# Minibinder variants against an Actinomycetota L,D-transpeptidase

The target is an L,D-transpeptidase from Actinomycetota.

Target sequence: MRRYAAALLAGACSIAAPSACVAEGPAAAATLSNLTTLSRWAYPQAAAPVYAAPAAASRVIGHLRFLTAEGQAQAYLILRSYSAGGITWLRVPVPDPSNRLAGWVEAGALGEMHITREHLRINRELLRATLYRDGRAIWSAAVGVGRPSSPTPAGRFYITEKLLTTGGAFYGPFALGTSAYASARSDWPGGKVVGIHGTDAPQLVPGRPSHGCIRLRNADVTRLWSVVDVGTPIEIV

Starting binder sequence: MKIKVFKGVEADYDPETGRIYLRVGDNPPLASGLTLKEFLEKAAEIAEAVAEAQGGKLTEEDLVALAKAVRFFKKALAERERR

Co-folded model of the target and the binder:
């Protein structure tokens, strides 16, 4: 019978945060995702512990989850690998409200690795989003972001789910869930997830109308949704 | 109606009562069934426990099937709550 253990969130650096950490884990770890032109992700095979270091004796800081809150399979971006003593460890970000949790799992806890050659960049100052494939811009659009009192967070994240919306005109026809969390309640149903979605108020795009979610005009979200996959890295600046 | 949940497990959903009866393999459905809310709250736990009991782990195919079943039953719950 699996034990339920609450992980204490302590001391973890965000993925790719420029002011906090250059790299998480040991210096000999190999990069599996550069977060721009080649990145790797997988679904879990077990609700395995996530460790602070790539060693079985290190502190457990969380667990892999099978499902998102919306009932989609939970993908994990795979940042680095480390092999020692016949064990391969993988470093993954763990989506959580701190926006900074990442840790190590044994490689067997994750399934088949998938690759992406895309990344999404959101510029909150310019109010633009750009999707890159192989380093070339293939899509760009104006965005609406969080108002100053409820800002869209900066950092490195990834797309965790793709949804067809049924919540009426407010969200437009499509939504993407991300690993990013707003500091307070966002526009995302049931919580603080920063989503990327359409709108019934296109005149507010570009702008800062939301509680943290990223809004696109409906034609733009339709195109983005059709070309991105789960696991696509996101940089919000 | 019958909905595959994951490897060797189907859900037999009765829309009149809102209950789900889980069946493993060709065996009769398990006991008294689950409400939609109970299933949705425990789906991942049930899947992991069944996989462990079978000596394995959830494959990507199983997890995708589970996710489809969960989304189907979330829609069913929302429809019943509008009644």
């Amino acid at each position: 019978m699996r034990r339920y253990a609450a992980a204490l969130l302590a001391g973890a650096c965000s993925i790719a945060a420029p002011s906090a950490c250059v790299a998480e884990g040991p210096a000999a770890a190999a990069t599996l995702s550069n977060l721009t032109t080649l990145s790797r992700w997988a679904y879990p095979q077990a609700a395995a512990p996530v460790y602070a270091a790539p060693a079985a004796a290190s502190r457990v800081i969380g667990h892999l989850r099978f499902l998102t809150a919306e009932g989609q399979a939970q993908a994990y971006l795979i940042l680095r690998s480390y092999s020692a003593g016949g064990i391969t460890w993988l470093r993954v970000p763990v989506p959580d409200p701190s926006n900074r949790l990442a840790g190590w799992v044994e490689a067997g806890a994750l399934g088949e690795m998938h690759i992406t050659r895309e990344h999404l960049r959101i510029n909150r100052e310019l109010l633009r989003a750009t999707l890159y494939r192989d380093g070339r811009a293939i899509w760009s659009a104006a965005v609406g972001v969080g108002r100053p009192s409820s800002p869209t967070p900066a950092g490195r994240f990834y797309i965790t789910e793709k949804l067809l919306t049924t919540g009426g005109a407010f969200y437009g026809p499509f939504a993407l869930g991300t690993s990013a969390y707003a500091s307070a309640r966002s526009d995302w149903p049931g919580g603080k997830v920063v989503g990327i979605h359409g709108t019934d108020a296109p005149q507010l795009v570009p702008g800062r109308p939301s509680h943290g979610c990223i809004r696109l005009r409906n034609a733009d979200v339709t195109r983005l949704w059709s070309v991105v996959d789960v696991g696509t890295p996101i940089e919000i600046v | 109606m019958k909905i595959k949940v994951f490897k060797g497990v189907e859900a037999d959903y009765d829309p009149e009562t809102g209950r789900i009866y889980l069946r493993v393999g060709d065996n009769p459905p398990l006991a008294s069934g689950l409400t939609l809310k109970e299933f949705l709250e425990k789906a991942a736990e049930i899947a992991e426990a069944v996989a462990e009991a079978q000596g394995g782990k959830l494959t990507e195919e199983d997890l995708v099937a589970l996710a489809k079943a969960v989304r189907f039953f979330k829609k069913a719950l929302a429809e019943r709550e509008r009644r």

All structures and binding outcomes here are computed predictions, not laboratory measurements.

## Contact positions on helices 1 and 2

The first candidate, R71P, replaces a binder arginine in helix 2 that hydrogen-bonds to the backbone of target E70. Swapped into the starting design, it is predicted to impair binding severely. The binder is no longer placed with confidence. Proline cannot donate that hydrogen bond and probably also distorts the helix.

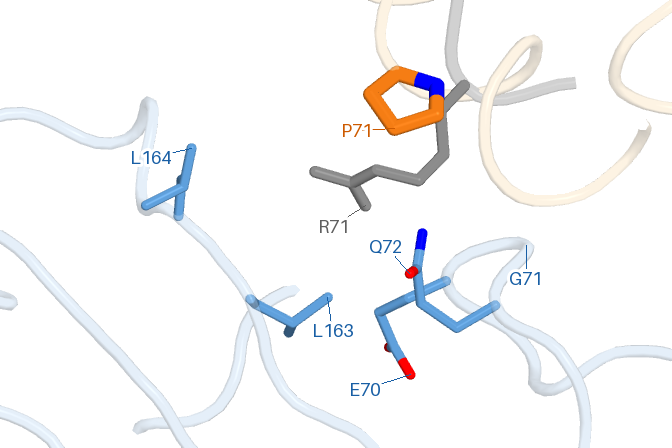
R71P near target E70, G71 and Q72, with the old side chain gray, the new one orange and target residues blue. Throughout, dashed lines are the polar contacts of just the one model drawn; only those that persist from model to model count as bonds in the text.

E48R changes a helix 1 glutamate that rests against target A47 and F66. Under this mutation, the modelled interface becomes much weaker. No reliable pose emerges, and either the reversed charge or the extra length could be responsible.

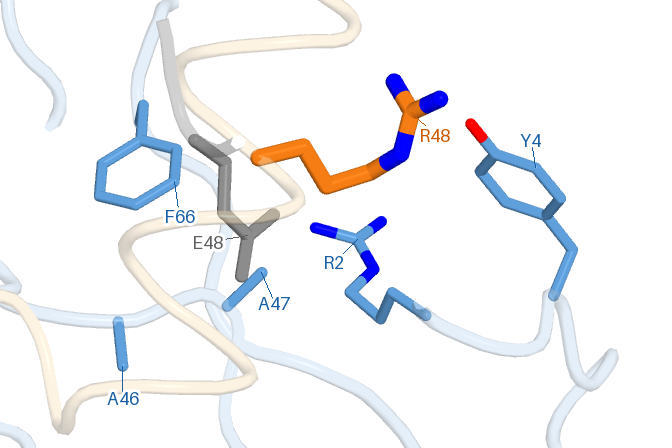
E48R overlaid on the earlier design's pose, near target R2, A47 and F66.

E48Y puts an aromatic ring in place of the same glutamate. Here, predicted binding gets far worse, and the contacts are uncertain. Since tyrosine is neutral, the site may need the negative charge or lack room for larger residues.

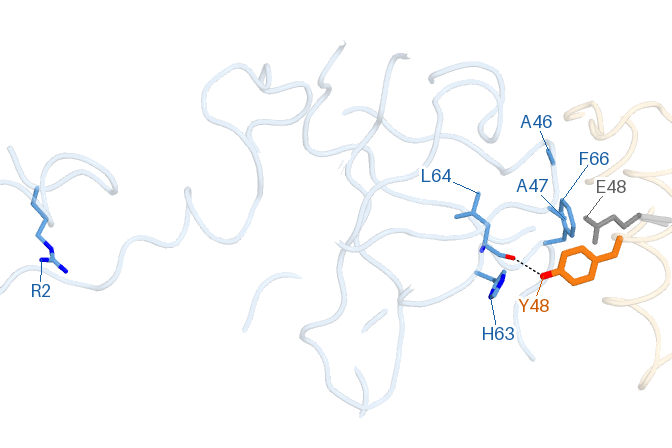
E48Y with target A46, A47, L64 and F66.

R71L exchanges the arginine bonded to target E70 for a helix-friendly leucine. Once it is made, the binder is expected to grip far more loosely, with no dependable pose. Helix distortion alone therefore seems unlikely to explain this position's sensitivity, and a polar side chain may matter.

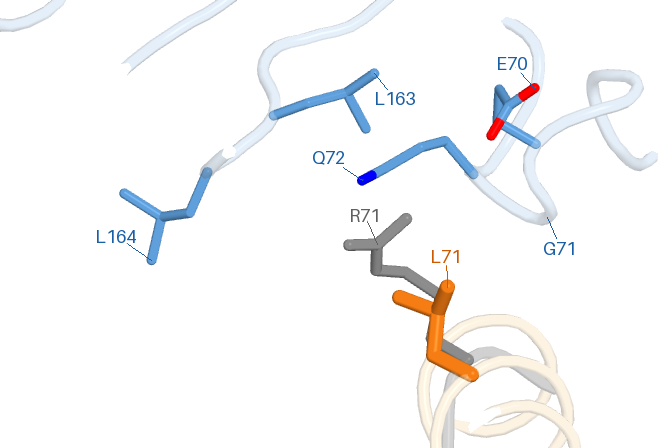
R71L overlaid on the earlier design's pose, near target E70, G71 and Q72.

A67L enlarges a helix 2 alanine that sits against target Q72. Introduced into the starting design, it sharply impairs computed binding. The bound arrangement is unresolved, but a branched, nonpolar side chain may fit poorly beside the target's glutamine and neighboring backbone.

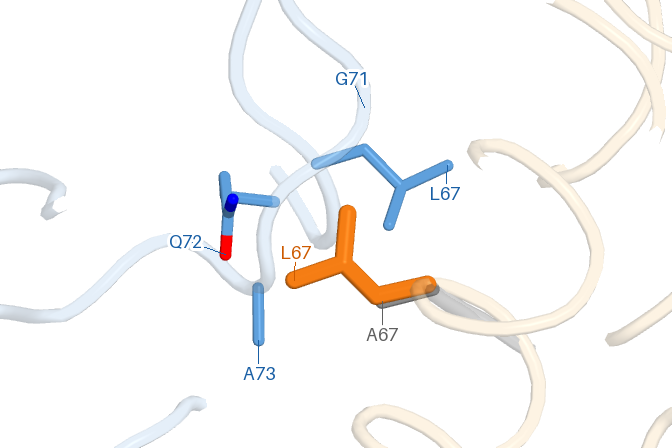
A67L overlaid on the earlier design's pose, near target G71, Q72 and A73.

## The start of helix 2 and the preceding loop

E60A trims a binder glutamate that lies against target Y43 and hydrogen-bonds to target H114, close to the like charge of target E112. With this mutation, the predicted interface becomes much weaker and its geometry uncertain. Losing the packing and hydrogen bond probably outweighs any relief from repulsion.

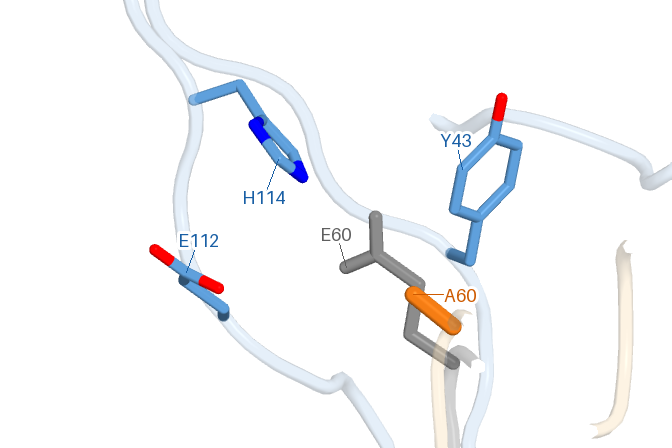
E60A overlaid on the earlier design's pose, near target Y43, E112 and H114.

L63I reshapes a helix 2 leucine nestled among target Y43, P44, F66 and A73. In this case, modelled binding gets worse, and no trustworthy pose results. The two residues are the same size, so the patch appears sensitive to where the side chain branches.

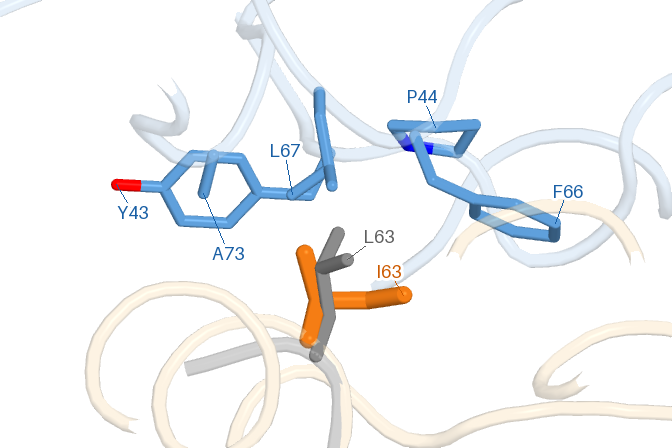
L63I among target Y43, P44, F66 and A73.

L63F offers that same patch an aromatic ring. Once it is in place, the binder is predicted to hold the target far more loosely. Its contacts cannot be assigned, though the ring is plausibly too large for the space leucine fills.

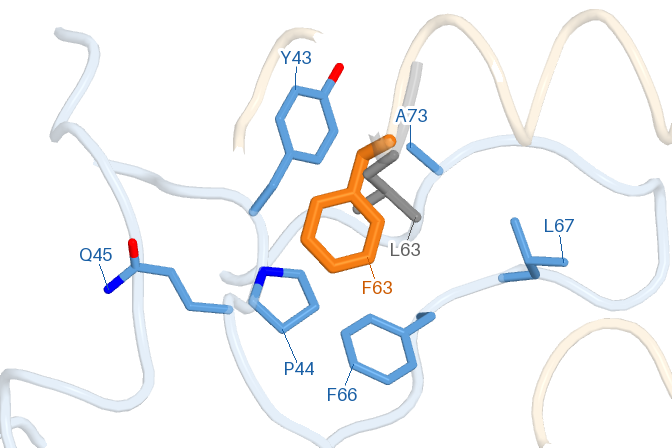
L63F overlaid on the earlier design's pose, near target Y43, P44, F66 and A73.

E60I makes the binder residue facing target Y43 and H114 hydrophobic. Swapped into the starting design, it greatly impairs predicted binding and leaves the placement in doubt. Together with E60A, this suggests that nonpolar bulk cannot replace the hydrogen bond.

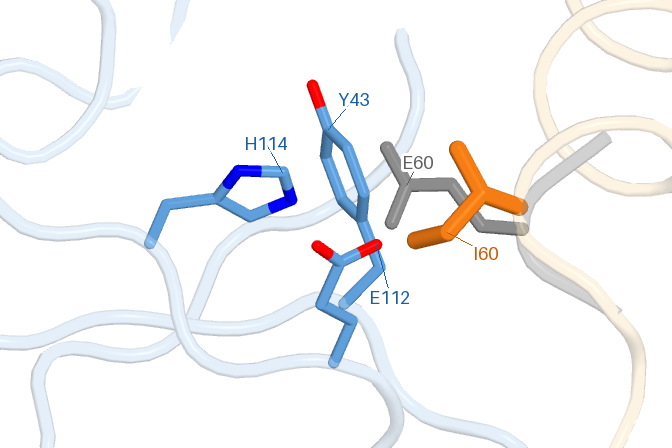
E60I overlaid on the earlier design's pose, near target Y43, E112 and H114.

K57L/L63N alters both a binder loop lysine touching target Q45 and the leucine beside target Y43 and F66. Under this pair, the computed interface becomes much weaker, with no credible pose. A polar asparagine in a hydrophobic patch is a likely cost, but the two effects cannot be separated. The starting design remains the best so far.

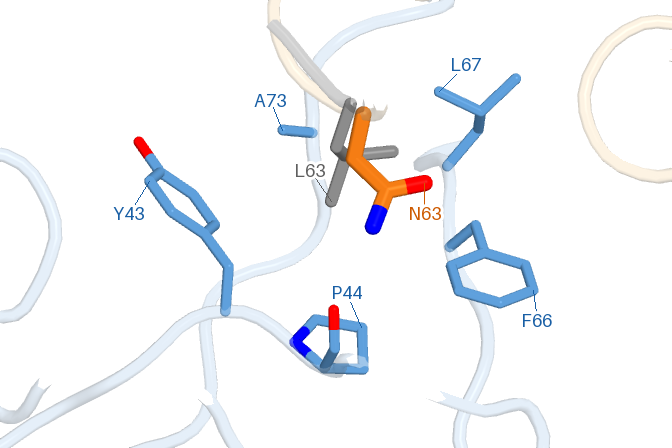
L63N overlaid on the earlier design's pose, near target Y43, P44, F66 and A73.

## Helix 1 and positions outside the contact surface

A44E lengthens a helix 1 alanine that only grazes target F66 and L67. For this candidate, predicted binding gets far better, and the mutation is carried forward. The glutamate lies against target R65 and F66 and hydrogen-bonds to the backbone of F66 and L67. Its carboxylate probably anchors helix 1 to the target loop's amide groups, perhaps helped by the positive charge of R65.

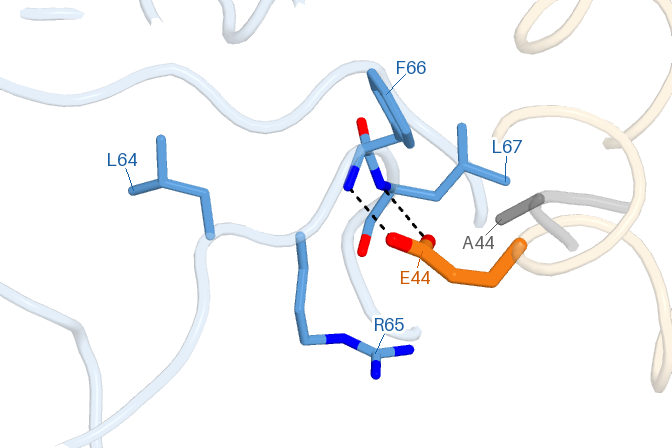
A44E with target L64, R65, F66 and L67.

Y21D/A47V changes a strand 3 tyrosine with no persistent target contact and a helix 1 alanine touching target F66. Once both are made, the binder is expected to grip more tightly than the best design so far, and both are kept. Binder V47 reaches target L67 as well as F66, while D21 stays off the interface. Elsewhere, binder K74 gains a salt bridge to target E70, and binder V70 loses contact with target G71. Fuller hydrophobic packing by valine is a plausible reason, although neither mutation is tested alone.

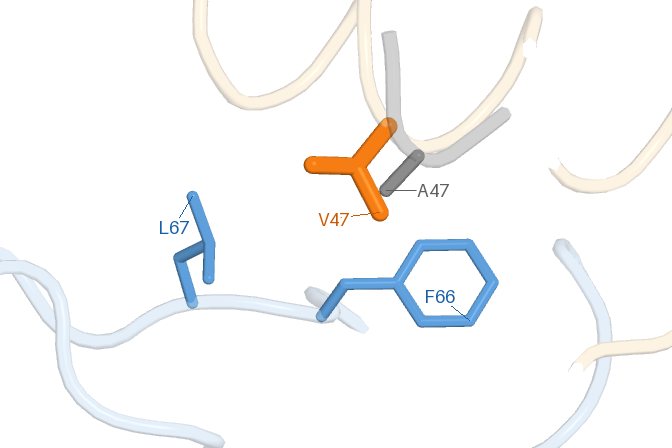
A47V beside target F66 and L67.

D62Q neutralizes a helix 2 aspartate that has no consistent contact with the target. Added to the best design so far, it boosts modelled binding and is retained. The glutamine makes no lasting contact either, though binder A67 now also touches target A73. The effect is presumably indirect, as the contacts do not clearly explain it.

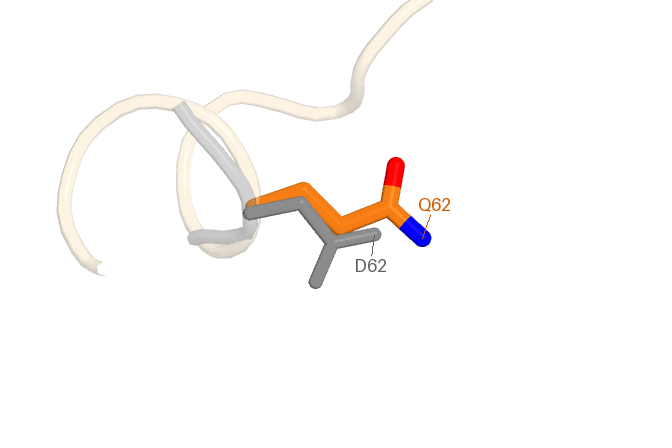
D62Q, with no target residue close enough to be drawn.

## The two helices and their connecting loop

E44I/R71S replaces the binder glutamate bonded to the backbone of target F66 and L67, along with the arginine that now rests on target G71 and Q72. Under these mutations, the predicted interface becomes weaker than in the best design so far. Binder I44 touches only target L67, and binder K57 loses contact with target Q45. New hydrogen bonds link binder S71 to target Q72 and binder K74 to the backbone of target E70. They may fail to offset the bonds lost at position 44, but either mutation could contribute.

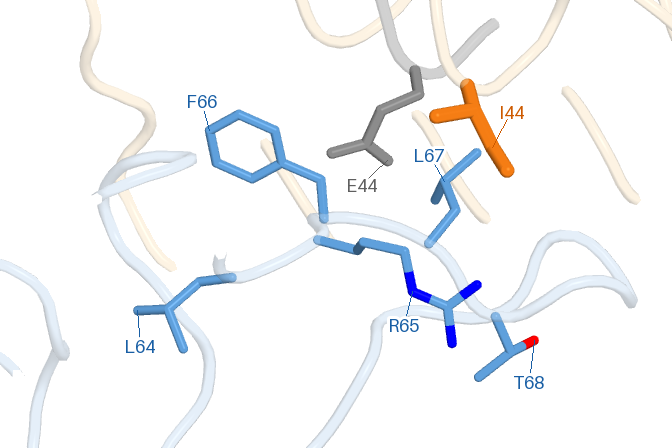
E44I with target R65, F66, L67 and T68.

A43S adds a hydroxyl to a helix 1 alanine that just brushes target L67. Here, computed binding stays about where it was, and the mutation is not kept. Serine makes the same marginal contact, apparently without a target partner for its hydroxyl.

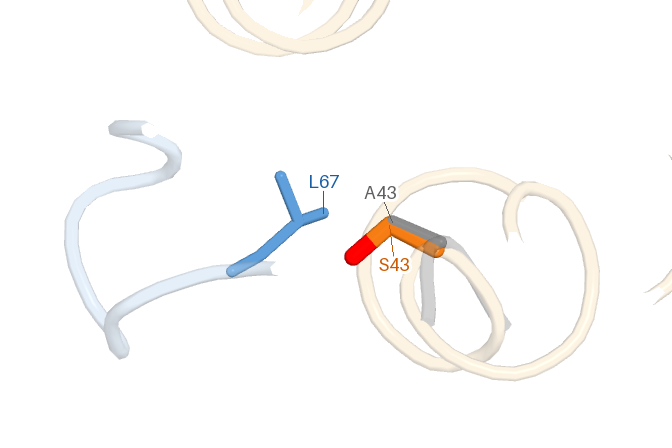
A43S beside target L67.

K57Q/A67Q changes the binder lysine against target Q45 and the alanine against target Q72 and A73. With both made, the binder is predicted to grip about as tightly as the best design so far, which stays unchanged. Binder Q57 still touches target Q45 and bonds to the backbone of target G108, while Q67 touches target Q72 and bonds to the backbone of target A73. Binder V70 takes over from R71 in contacting target G71, and binder K74 bonds to the backbone of target E70. The added hydrogen bonds may only repay the cost of taking flexible polar groups out of water.

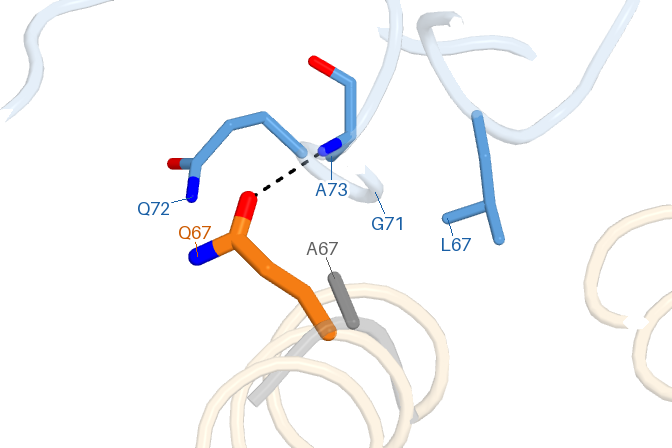
A67Q with target L67, G71, Q72 and A73.

E60Q removes the charge from the binder glutamate that contacts target Y43 and H114 near E112. Swapped into the best design so far, it leaves predicted binding essentially unaltered and is not adopted. Glutamine preserves both the packing and the hydrogen bond. Alongside E60A and E60I, this suggests that hydrogen bonding at this reach matters more than charge.

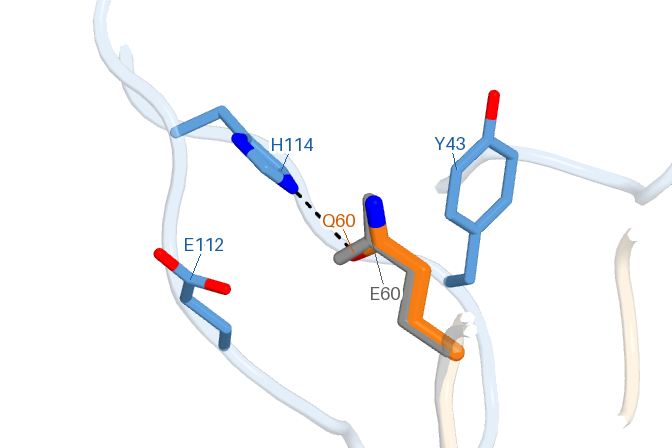
E60Q with target Y43, E112 and H114.

A43Y/L63I changes the binder alanine skimming target L67 and the leucine among target Y43, P44, F66 and A73. Under this pair, the modelled interface becomes weaker. The new tyrosine lies against target L67 and G71 and hydrogen-bonds to the target backbone at T68, A69 and G71. However, binder I63 misses target Y43, binder A67 loses target A73, and binder R71 loses target G71. Because L63I alone also lowers predicted binding in the starting design, poorer seating of helix 2 is a likely cause. The tyrosine's own effect is unknown.

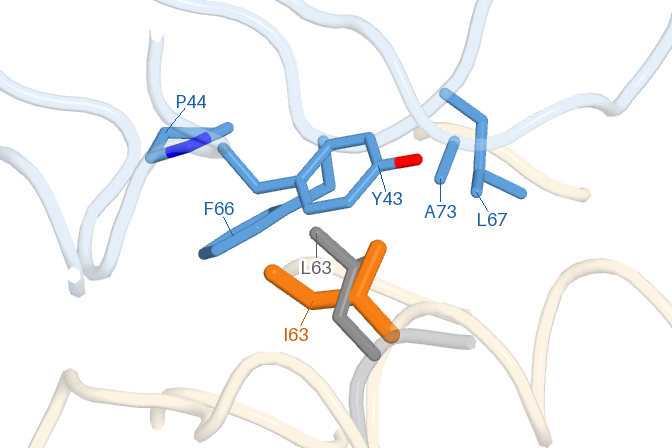
L63I with target Y43, P44, F66, L67 and A73.

## The complete interface

The best design overall carries Y21D/A44E/A47V/D62Q. It has a confidently modelled interface and is predicted to bind far better than the starting design.

Final binder sequence: MKIKVFKGVEADYDPETGRIDLRVGDNPPLASGLTLKEFLEKAEEIVEAVAEAQGGKLTEEQLVALAKAVRFFKKALAERERR

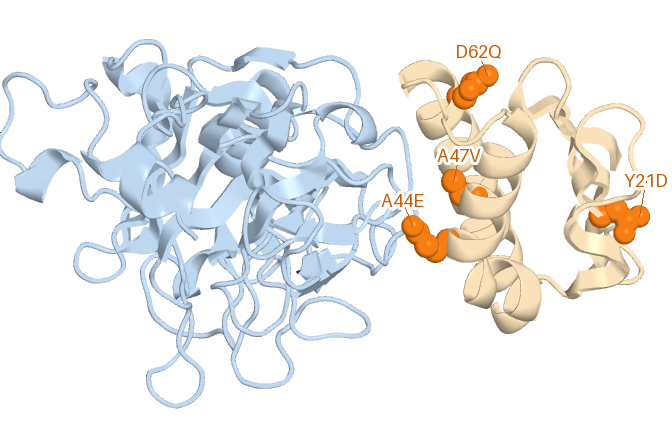
The whole final complex, with the target pale blue, the binder pale orange and side chains that differ from the start as orange spheres.

The predictions favor a binder that covers target F66 and L67 with hydrophobic side chains while hydrogen-bonding to their backbone. On helix 1, this means glutamate at position 44, the largest gain from a single mutation, and glutamate rather than arginine or tyrosine at 48. Valine appears to suit 47, although its benefit is seen only together with Y21D. Binder A51 and L58 add to the cover on target F66, and the L58 backbone bonds to that of target Q45.

On helix 2, the predictions favor leucine at 63 and glutamate or glutamine at 60 to reach target H114. They favor arginine at 71, glutamine at the noncontacting position 62, and alanine at 67, where glutamine is also tolerated alongside K57Q. They argue against isoleucine or phenylalanine at 63, leucine at 67, and the nonpolar replacements tried at 60 and 71. Extra hydrogen bonds do not reliably improve predicted binding when existing contacts are lost along the way.